The binder covers a patch of strands and adjoining loops on a CSD domain-containing protein from Streptomycetaceae, a surface where aromatic side chains lie among charged and polar ones. The binder is an antibody Fv, and residues are numbered sequentially along each chain shown. All structures and binding effects described here are computed, and experiments would be needed to confirm them.

Target sequence: METGTVRWFDTRHAYGYIAPDDGGPDVAVYYDSVLAPEDDRFLHQGQRVQYDSTVQEFRPVAEHVRPLTL

Starting design: VH: EVQLVESGGGLVKPGGSLRLSCAASGFTFSDFHMHWVRQTPEKRLEWVATIEGVEGETYFPDSVKGRFTISRDNAKNSLYLQMNSLRAEDTAVYYCARDYIDPWGGLINAMGVWGQGTTVTVSS VL: DIVMTQTPLSLSVTPGQPASISCKSSQRVVLTKTITLLNWYLQKPGQSPQLLIYYASNRASGVPDRFSGSGSGTDFTLKISRVEAEDVGVYYCMQSLEYPDTFGGGTKVEIK

Predicted complex (target, then binder):
């Protein structure tokens, strides 16, 4: 289980990237992987998150993404 | 202050190549989608390319797909447009643009900040 | 491609009077019930375009409240409640729902 900060979130494509706290490569995050009510799944730049990192199609992808605070 | 400054425009013959640059300052460059938009002599605006933040996906209309390449150098806060196989209809003022961030922190694929433009003329 | 049609092509307005610009899309530009990917830009004489309205009705930062956007689906309107000299220029609508992003042909607003 890892933590990071959302670097950006694209409203049209409903996905973005997390900058890991440990300085590793940015991790993709998708709307459908956010553990929140539907209206709260659009993440935003600067948002703190907790997540599980996995590899999909040769890149890191976040799953079970939980907003930290609020 | 957010600033975008384009350079690299000029006169080129059909079939030629040209590379445009956009120097960015006043924001965390890697956090934003960047766009190229052109304005034709008839004053029509046409979207030309988008590159997502960091070194993300790129997108192009069919009119330039395969001929133009968009890239970014986040260490230098610079955006580039490589234009190959230029045609007369590519004649335009080319604007560099930064995406708009809405009040909730989302990128919305709109042109929130524009540079001054650089002129490309493709003519025999 | 989504075609964006603006009317009128030009508009001559007495200072202090309202102005209204129409933009029609060839298909719906709605992403969700609350998000419509329709933007308005103003290009003042000799300047680069600037964003005025996003999500059909939201003013971009620093845009005066005399500018308002409305509409849904395929029919959109930009209104200027009291036109000022600094509002002169060409107004463009743009959709960003579906690639390629497309602009309307522009509406020139001038003071008579």
């Amino acid at each position: 289980m890892e933590t990071g900060t959302v670097r950006w979130f694209d409203t049209r494509h409903a996905y973005g990237y997390i900058a890991p706290d440990d300085g590793g490569p940015d991790v993709a995050v998708y709307y459908d992987s956010v553990l929140a009510p539907e209206d709260d799944r659009f993440l935003h730049q600067g948002q703190r998150v907790q997540y599980d990192s996995t590899v999909q199609e040769f890149r890191p992808v976040a799953e079970h993404v939980r907003p930290l605070t609020l | 202050e957010v600033q975008l400054v384009e350079s690299g425009g000029g006169l080129v013959k059909p079939g030629g190549s040209l590379r445009l640059s956009c120097a960015a300052s006043g924001f965390t460059f890697s956090d934003f989608h960047m766009h190229w938009v052109r304005q034709t002599p008839e004053k029509r605006l046409e979207w030309v390319a988008t590159i997502e933040g960091v070194e993300g996906e790129t997108y192009f209309p069919d009119s330039v797909k395969g001929r133009f390449t968009i890239s970014r150098d986040n260490a230098k806060n610079s955006l580039y447009l490589q234009m190959n196989s230029l045609r007369a209809e590519d004649t335009a003022v080319y604007y560099c643009a930064r995406d708009y961030i809405d009040p909730w922190g989302g990128l919305i694929n709109a042109m929130g900040v524009w540079g001054q433009g650089t002129t490309v003329t493709v003519s025999s | 491609d989504i075609v964006m049609t603006q009317t009128p092509l030009s508009l001559s307005v007495t200072p202090g009077q309202p102005a209204s610009i129409s933009c029609k899309s060839s298909q719906r530009v709605v992403l969700t019930k609350t998000i419509t990917l329709l933007n308005w830009y103003l290009q003042k004489p000799g300047q680069s375009p600037q964003l005025l309205i996003y999500y059909a009705s939201n003013r971009a930062s620093g845009v005066p409240d005399r500018f308002s956007g409305s509409g849904s689906g395929t029919d959109f309107t930009l209104k200027i409640s009291r036109v000022e000299a600094e509002d002169v220029g060409v107004y463009y609508c743009m959709q960003s729902l579906e690639y390629p992003d497309t602009f309307g042909g522009g509406t020139k607003v001038e003071i008579k």

In the starting model, the heavy chain meets the target from Arg7 to His13, as well as at Tyr15 and Gln45, while the light chain gathers around target Arg12. Each round makes one or more swaps in the working design, the best variant so far, and is compared with it.

## Round 1: heavy I101Y

Heavy Ile101, in CDR-H3, rests against target Gln45. The binder is altered here by I101Y, and its predicted grip stays about as it was. The tyrosine also lies against Gln45, while heavy Gly105 trades its backbone hydrogen bond with that residue for one to target Thr11. The exchange appears roughly even, and the swap is not kept.

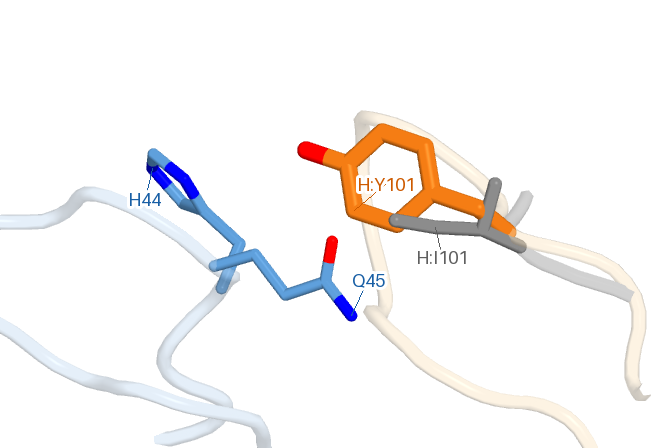
Heavy I101Y beside target His44 and Gln45, with the old side chain in gray, the new one in orange and target residues in blue. Here and below, any dashes link polar atoms that lie close in one sampled model; the text follows the consensus of the predictions, so the two can differ.

## Round 2: heavy N109D and light D101L

Heavy Asn109 hydrogen-bonds to target Asp10 and Arg12, and light Asp101 forms a salt bridge with the same arginine. For predicted binding, heavy N109D with light D101L is harmful, and the pair is discarded. The variant cannot be placed reliably on the target. A new negative charge near Asp10 and the removal of the salt bridge are both plausible costs.

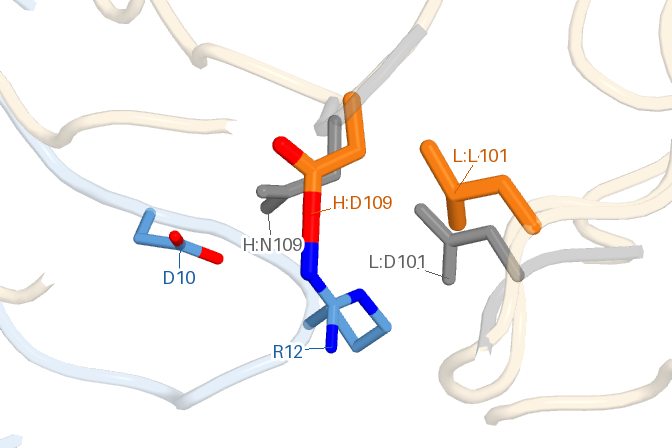
Heavy N109D and light D101L with target Asp10 and Arg12.

## Round 3: heavy G105L

Heavy Gly105 shares a backbone-to-backbone hydrogen bond with target Gln45. After G105L, the binder is predicted to bind more loosely, so glycine stays. No dependable structure shows why, but leucine may crowd the site or disfavor a loop conformation that glycine adopts easily.

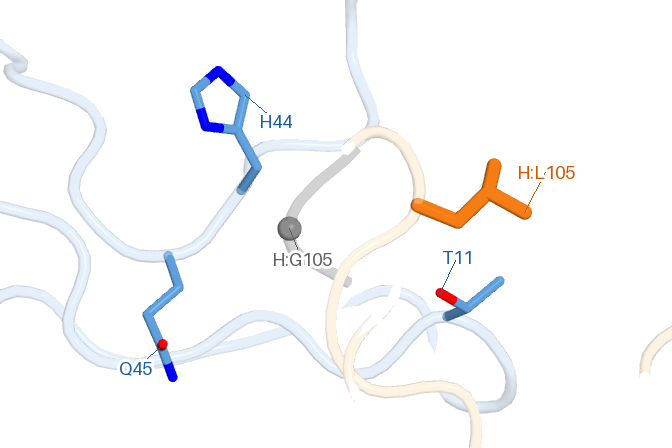
Heavy G105L, laid onto the earlier design's pose, near target Thr11, His44 and Gln45.

## Round 4: heavy V54Y and I101E

Heavy Val54, in CDR-H2, only grazes target Arg7, Trp8 and Asp26, while heavy Ile101 lies against target Gln45. The variant with V54Y and I101E is expected to bind about as strongly as the working design and is not adopted. Tyr54 settles against Arg7, but Glu101 hardly reaches Gln45. A gain may offset a loss, or both swaps may matter little here.

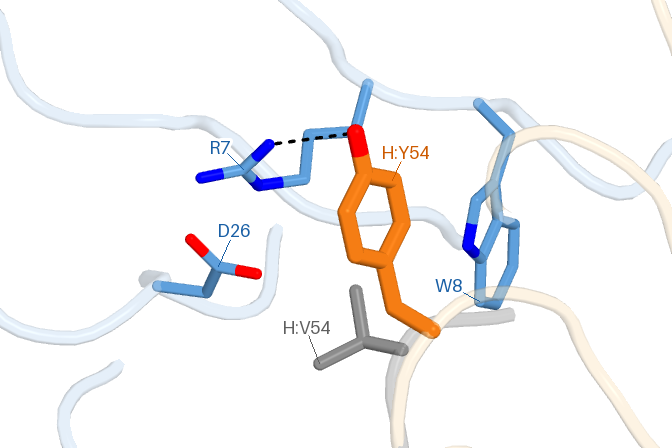
Heavy V54Y with target Arg7, Trp8 and Asp26.

## Round 5: light L97V

Light Leu97, in CDR-L3, makes only glancing contact with target Arg12. Relative to the working design, L97V does not appreciably alter the predicted association and is not kept. Valine is similarly peripheral, which may explain the result, although a few heavy-chain contacts disappear, including the hydrogen bond from Asn109 to target Arg12.

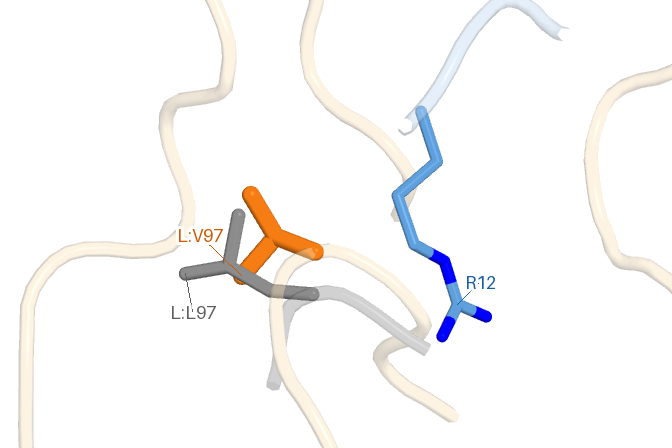
Light L97V beside target Arg12.

## Round 6: heavy H33F and light L97Y

Heavy His33, in CDR-H1, sits against target Trp8 and Asp10 and hydrogen-bonds to the latter, whereas light Leu97 merely brushes target Arg12. What heavy H33F and light L97Y do together is lower the predicted affinity, and neither is carried forward. The variant's placement is uncertain. Phenylalanine cannot supply the bond to Asp10, but the light-chain tyrosine could also contribute.

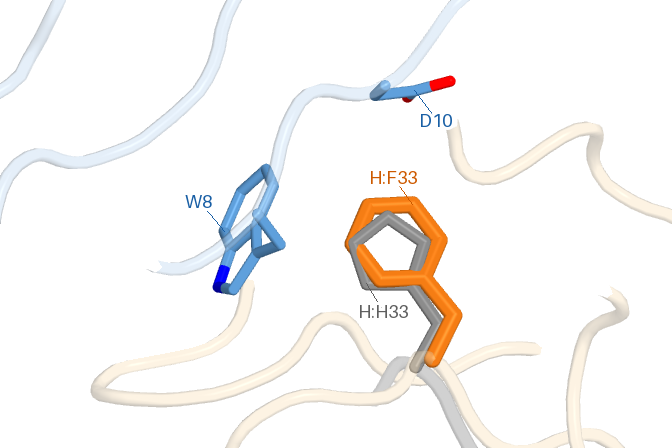
Heavy H33F with target Trp8 and Asp10.

## Round 7: heavy I101Y and G106R

Heavy Ile101 contacts target Gln45, and heavy Gly106 scarcely reaches target Phe9, Thr11 and His44. The binder is altered by I101Y and G106R, and its predicted grip is greatly tightened. This variant becomes the working design.

Heavy Arg106 stretches across target Thr11, Phe42, Leu43 and His44, and heavy Tyr101 adds a hydrogen bond to Gln45. Elsewhere, light Tyr99 gains a hydrogen bond to target His13, and heavy Asp31 loses its salt bridge with target Arg7. Since I101Y alone made little difference, the gain probably depends on arginine covering loop surface that glycine left open, perhaps in cooperation with Tyr101.

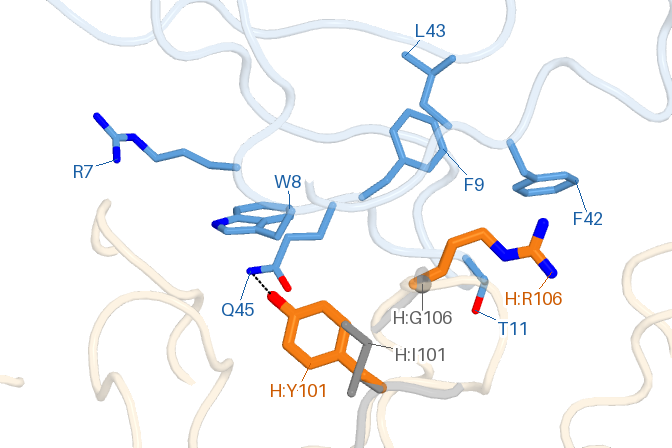
Heavy G106R and I101Y with target residues including Thr11, Phe42, Leu43 and Gln45.

## Round 8: heavy Y101A and L107P

Heavy Tyr101 hydrogen-bonds to target Gln45. Heavy Leu107 leans on target Trp8, and its backbone pairs with those of target Phe9 and Thr11. For computed binding, Y101A with L107P is very harmful, and both are dropped.

Ala101 has no stable contact with the target. Pro107 retains the bonds to Thr11 but loses the one to Phe9, consistent with proline having no backbone amide hydrogen. The backbone bond with Gln45 also shifts from heavy Gly105 to heavy Trp104. Either swap, or both, may be responsible.

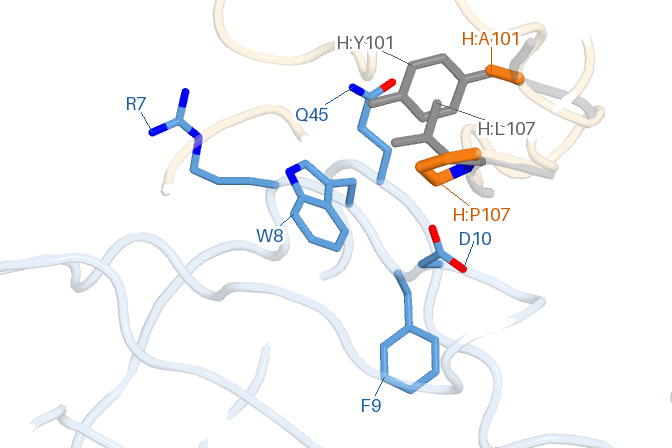
Heavy L107P and Y101A with target Arg7, Trp8, Phe9, Asp10 and Gln45.

## Round 9: heavy H33F and N109D

Heavy His33 and Asn109 both hydrogen-bond to target Asp10. The variant with H33F and N109D is predicted to bind less strongly and is set aside. Phe33 touches target Trp8, Asp10, His13 and Tyr15, but both hydrogen bonds are gone, and Asp109 brings a like charge close to Asp10. The broader packing apparently fails to compensate for leaving that carboxylate without these partners.

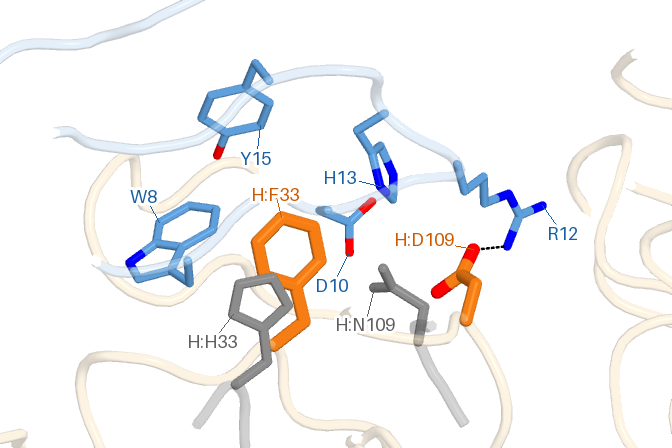
Heavy H33F and N109D with target Trp8, Asp10, Arg12, His13 and Tyr15.

## Round 10: light L97Q

Light Leu97 remains at the margin of the interface, just within reach of target Arg12. Relative to the working design, L97Q strengthens the predicted association, and it is carried forward. Gln97 makes no persistent contact with the target, so the contacts do not explain the improvement.

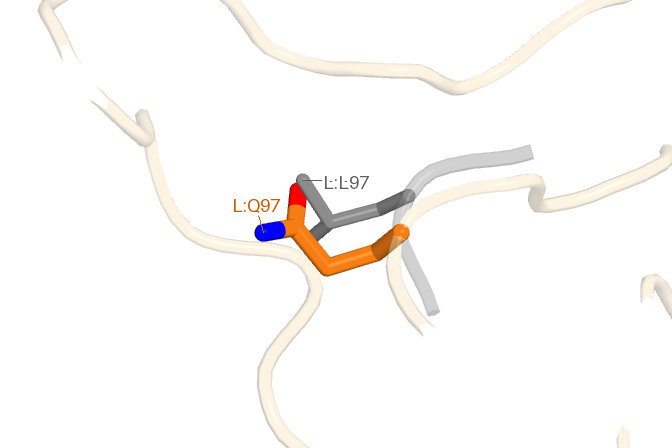
Light L97Q, with no target residue near enough to be drawn.

## Round 11: heavy H33F

Heavy His33, which adjoins target Trp8 and hydrogen-bonds to target Asp10, is now swapped on its own. The effect of H33F is to lower predicted affinity sharply, so histidine stays. Phe33 touches both target residues but hydrogen-bonds to neither, and heavy Arg106 loses a bond to the backbone of target Phe42. An aromatic ring alone seems insufficient where histidine also offers the carboxylate a polar nitrogen.

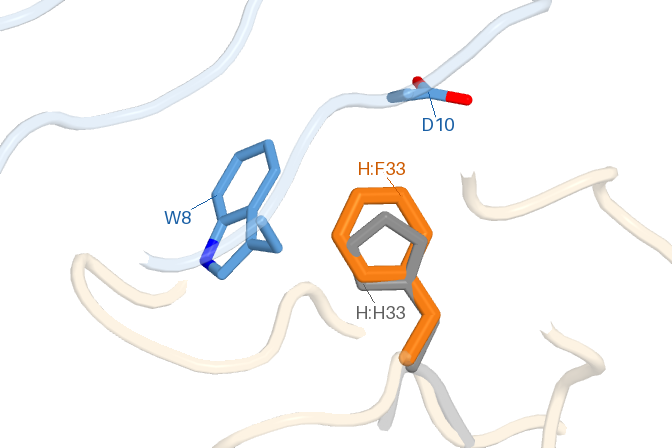
Heavy H33F beside target Trp8 and Asp10.

## Round 12: heavy V54Y

Heavy Val54 still makes only marginal contact with target Arg7, Trp8 and Asp26. For predicted binding, V54Y alone is beneficial, and it joins the working design. Tyr54 lies against Arg7 and Trp8 and hydrogen-bonds to the arginine, suggesting that the longer side chain spans a gap that valine cannot. In round 4 it only packed against Arg7, and the accompanying I101E or the different background may have obscured its benefit.

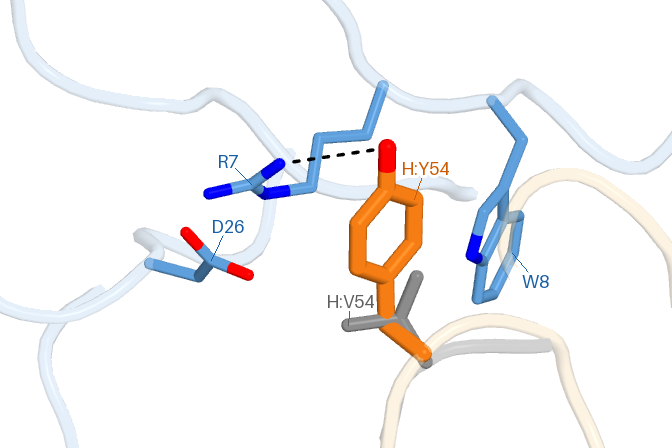
Heavy V54Y beside target Arg7, Trp8 and Asp26.

## Round 13: heavy E52L

Heavy Glu52, in CDR-H2, lies against target Trp8 and Tyr15 and hydrogen-bonds to the tyrosine, while sitting near the like charge of target Asp10. The binder is altered by E52L, and its modelled grip is greatly loosened, so the swap is rejected.

Leu52 still touches both rings, but the hydrogen bond is lost, as is the contact of heavy Tyr54 with Trp8. These interactions apparently outweigh any relief from charge repulsion.

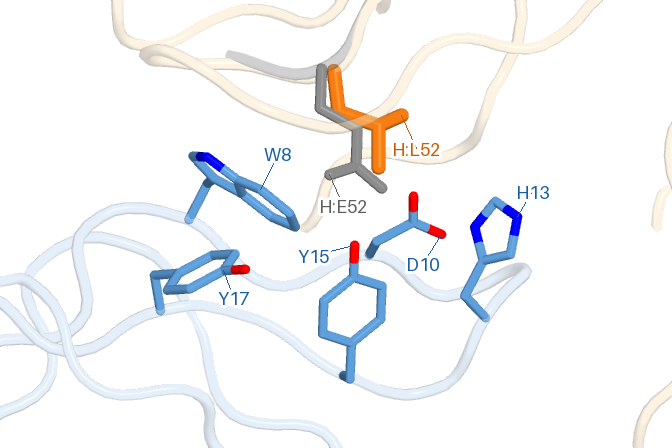
Heavy E52L with target Trp8, Asp10, His13, Tyr15 and Tyr17.

## Round 14: heavy H33W and E52L

Heavy His33 and Glu52 both adjoin target Trp8, and they hydrogen-bond to target Asp10 and Tyr15, respectively. For predicted binding, H33W with E52L is strongly harmful, and the pair is discarded. The model yields no trustworthy arrangement of the complex. E52L was already costly alone, so the effect of the bulkier tryptophan remains unresolved.

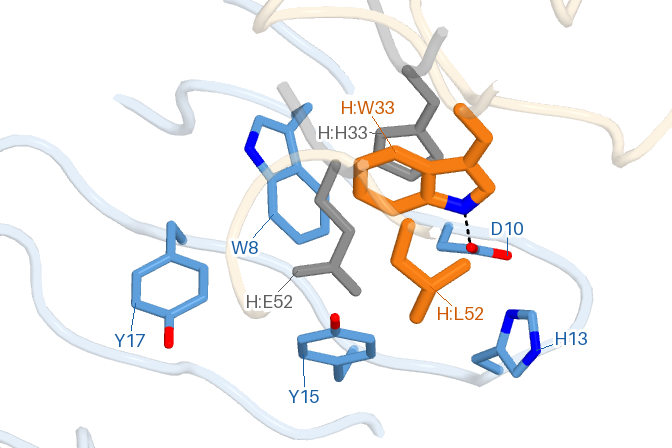
Heavy E52L and H33W with target Trp8, Asp10, His13, Tyr15 and Tyr17.

## Round 15: heavy H33E and G53P

Heavy His33 hydrogen-bonds to target Asp10, and the backbone of heavy Gly53 bonds to target Trp8. After H33E and G53P, the binder is expected to bind much more loosely, and neither swap is kept. Glu33 confronts Asp10 with a like charge, while Pro53 rests on Trp8 without the backbone bond. Repulsion and lost hydrogen bonds are plausible causes, although the swaps cannot be judged separately.

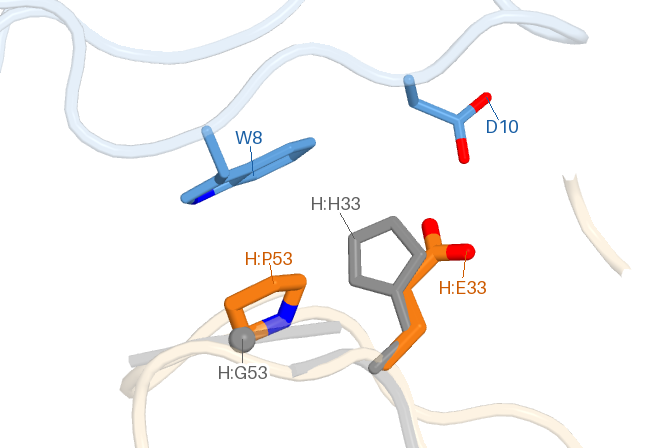
Heavy H33E and G53P with target Trp8 and Asp10.

## The resulting design and the preferences of the surface

The best design overall is that of round 12, carrying heavy V54Y, I101Y and G106R with light L97Q. It is predicted to bind far better than the start, and its interface is modelled with confidence.

Final design: VH: EVQLVESGGGLVKPGGSLRLSCAASGFTFSDFHMHWVRQTPEKRLEWVATIEGYEGETYFPDSVKGRFTISRDNAKNSLYLQMNSLRAEDTAVYYCARDYYDPWGRLINAMGVWGQGTTVTVSS VL: DIVMTQTPLSLSVTPGQPASISCKSSQRVVLTKTITLLNWYLQKPGQSPQLLIYYASNRASGVPDRFSGSGSGTDFTLKISRVEAEDVGVYYCMQSQEYPDTFGGGTKVEIK

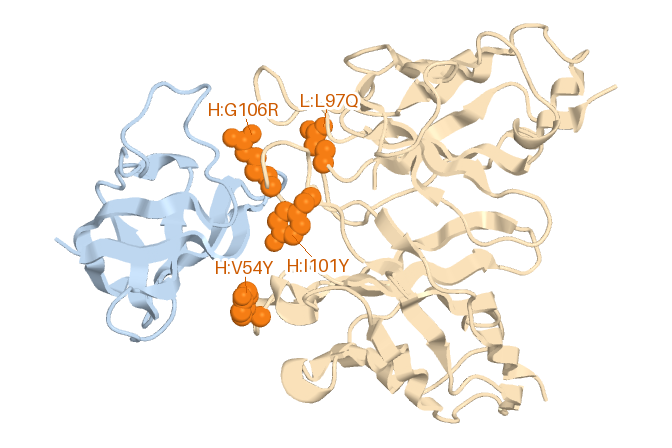
The whole final complex, with the target in pale blue, the binder in pale orange and the side chains that differ from the start as orange spheres.

The predictions favor polar partners at the center of this surface: heavy His33 and Asn109 for target Asp10, and heavy Glu52 for target Tyr15. Light Asp101 supplies a countercharge to target Arg12, although it and Asn109 were changed only in paired swaps. In CDR-H3, the favored designs keep heavy Gly105 and Leu107, whose backbones bond to target Gln45, Phe9 and Thr11.

Around this center, the predictions favor large side chains that can both pack and hydrogen-bond: tyrosine at heavy 54 against target Arg7 and Trp8, and arginine at heavy 106 reaching target Phe42 and Leu43, accompanied by tyrosine at heavy 101 beside target Gln45. Glutamine is preferred at light 97 for reasons the contacts leave open. The predictions argue against replacing the central polar residues with hydrophobic ones, adding negative charge near target Asp10, adding bulk at heavy 105 and, more tentatively, placing proline where the binder's backbone bonds to the target.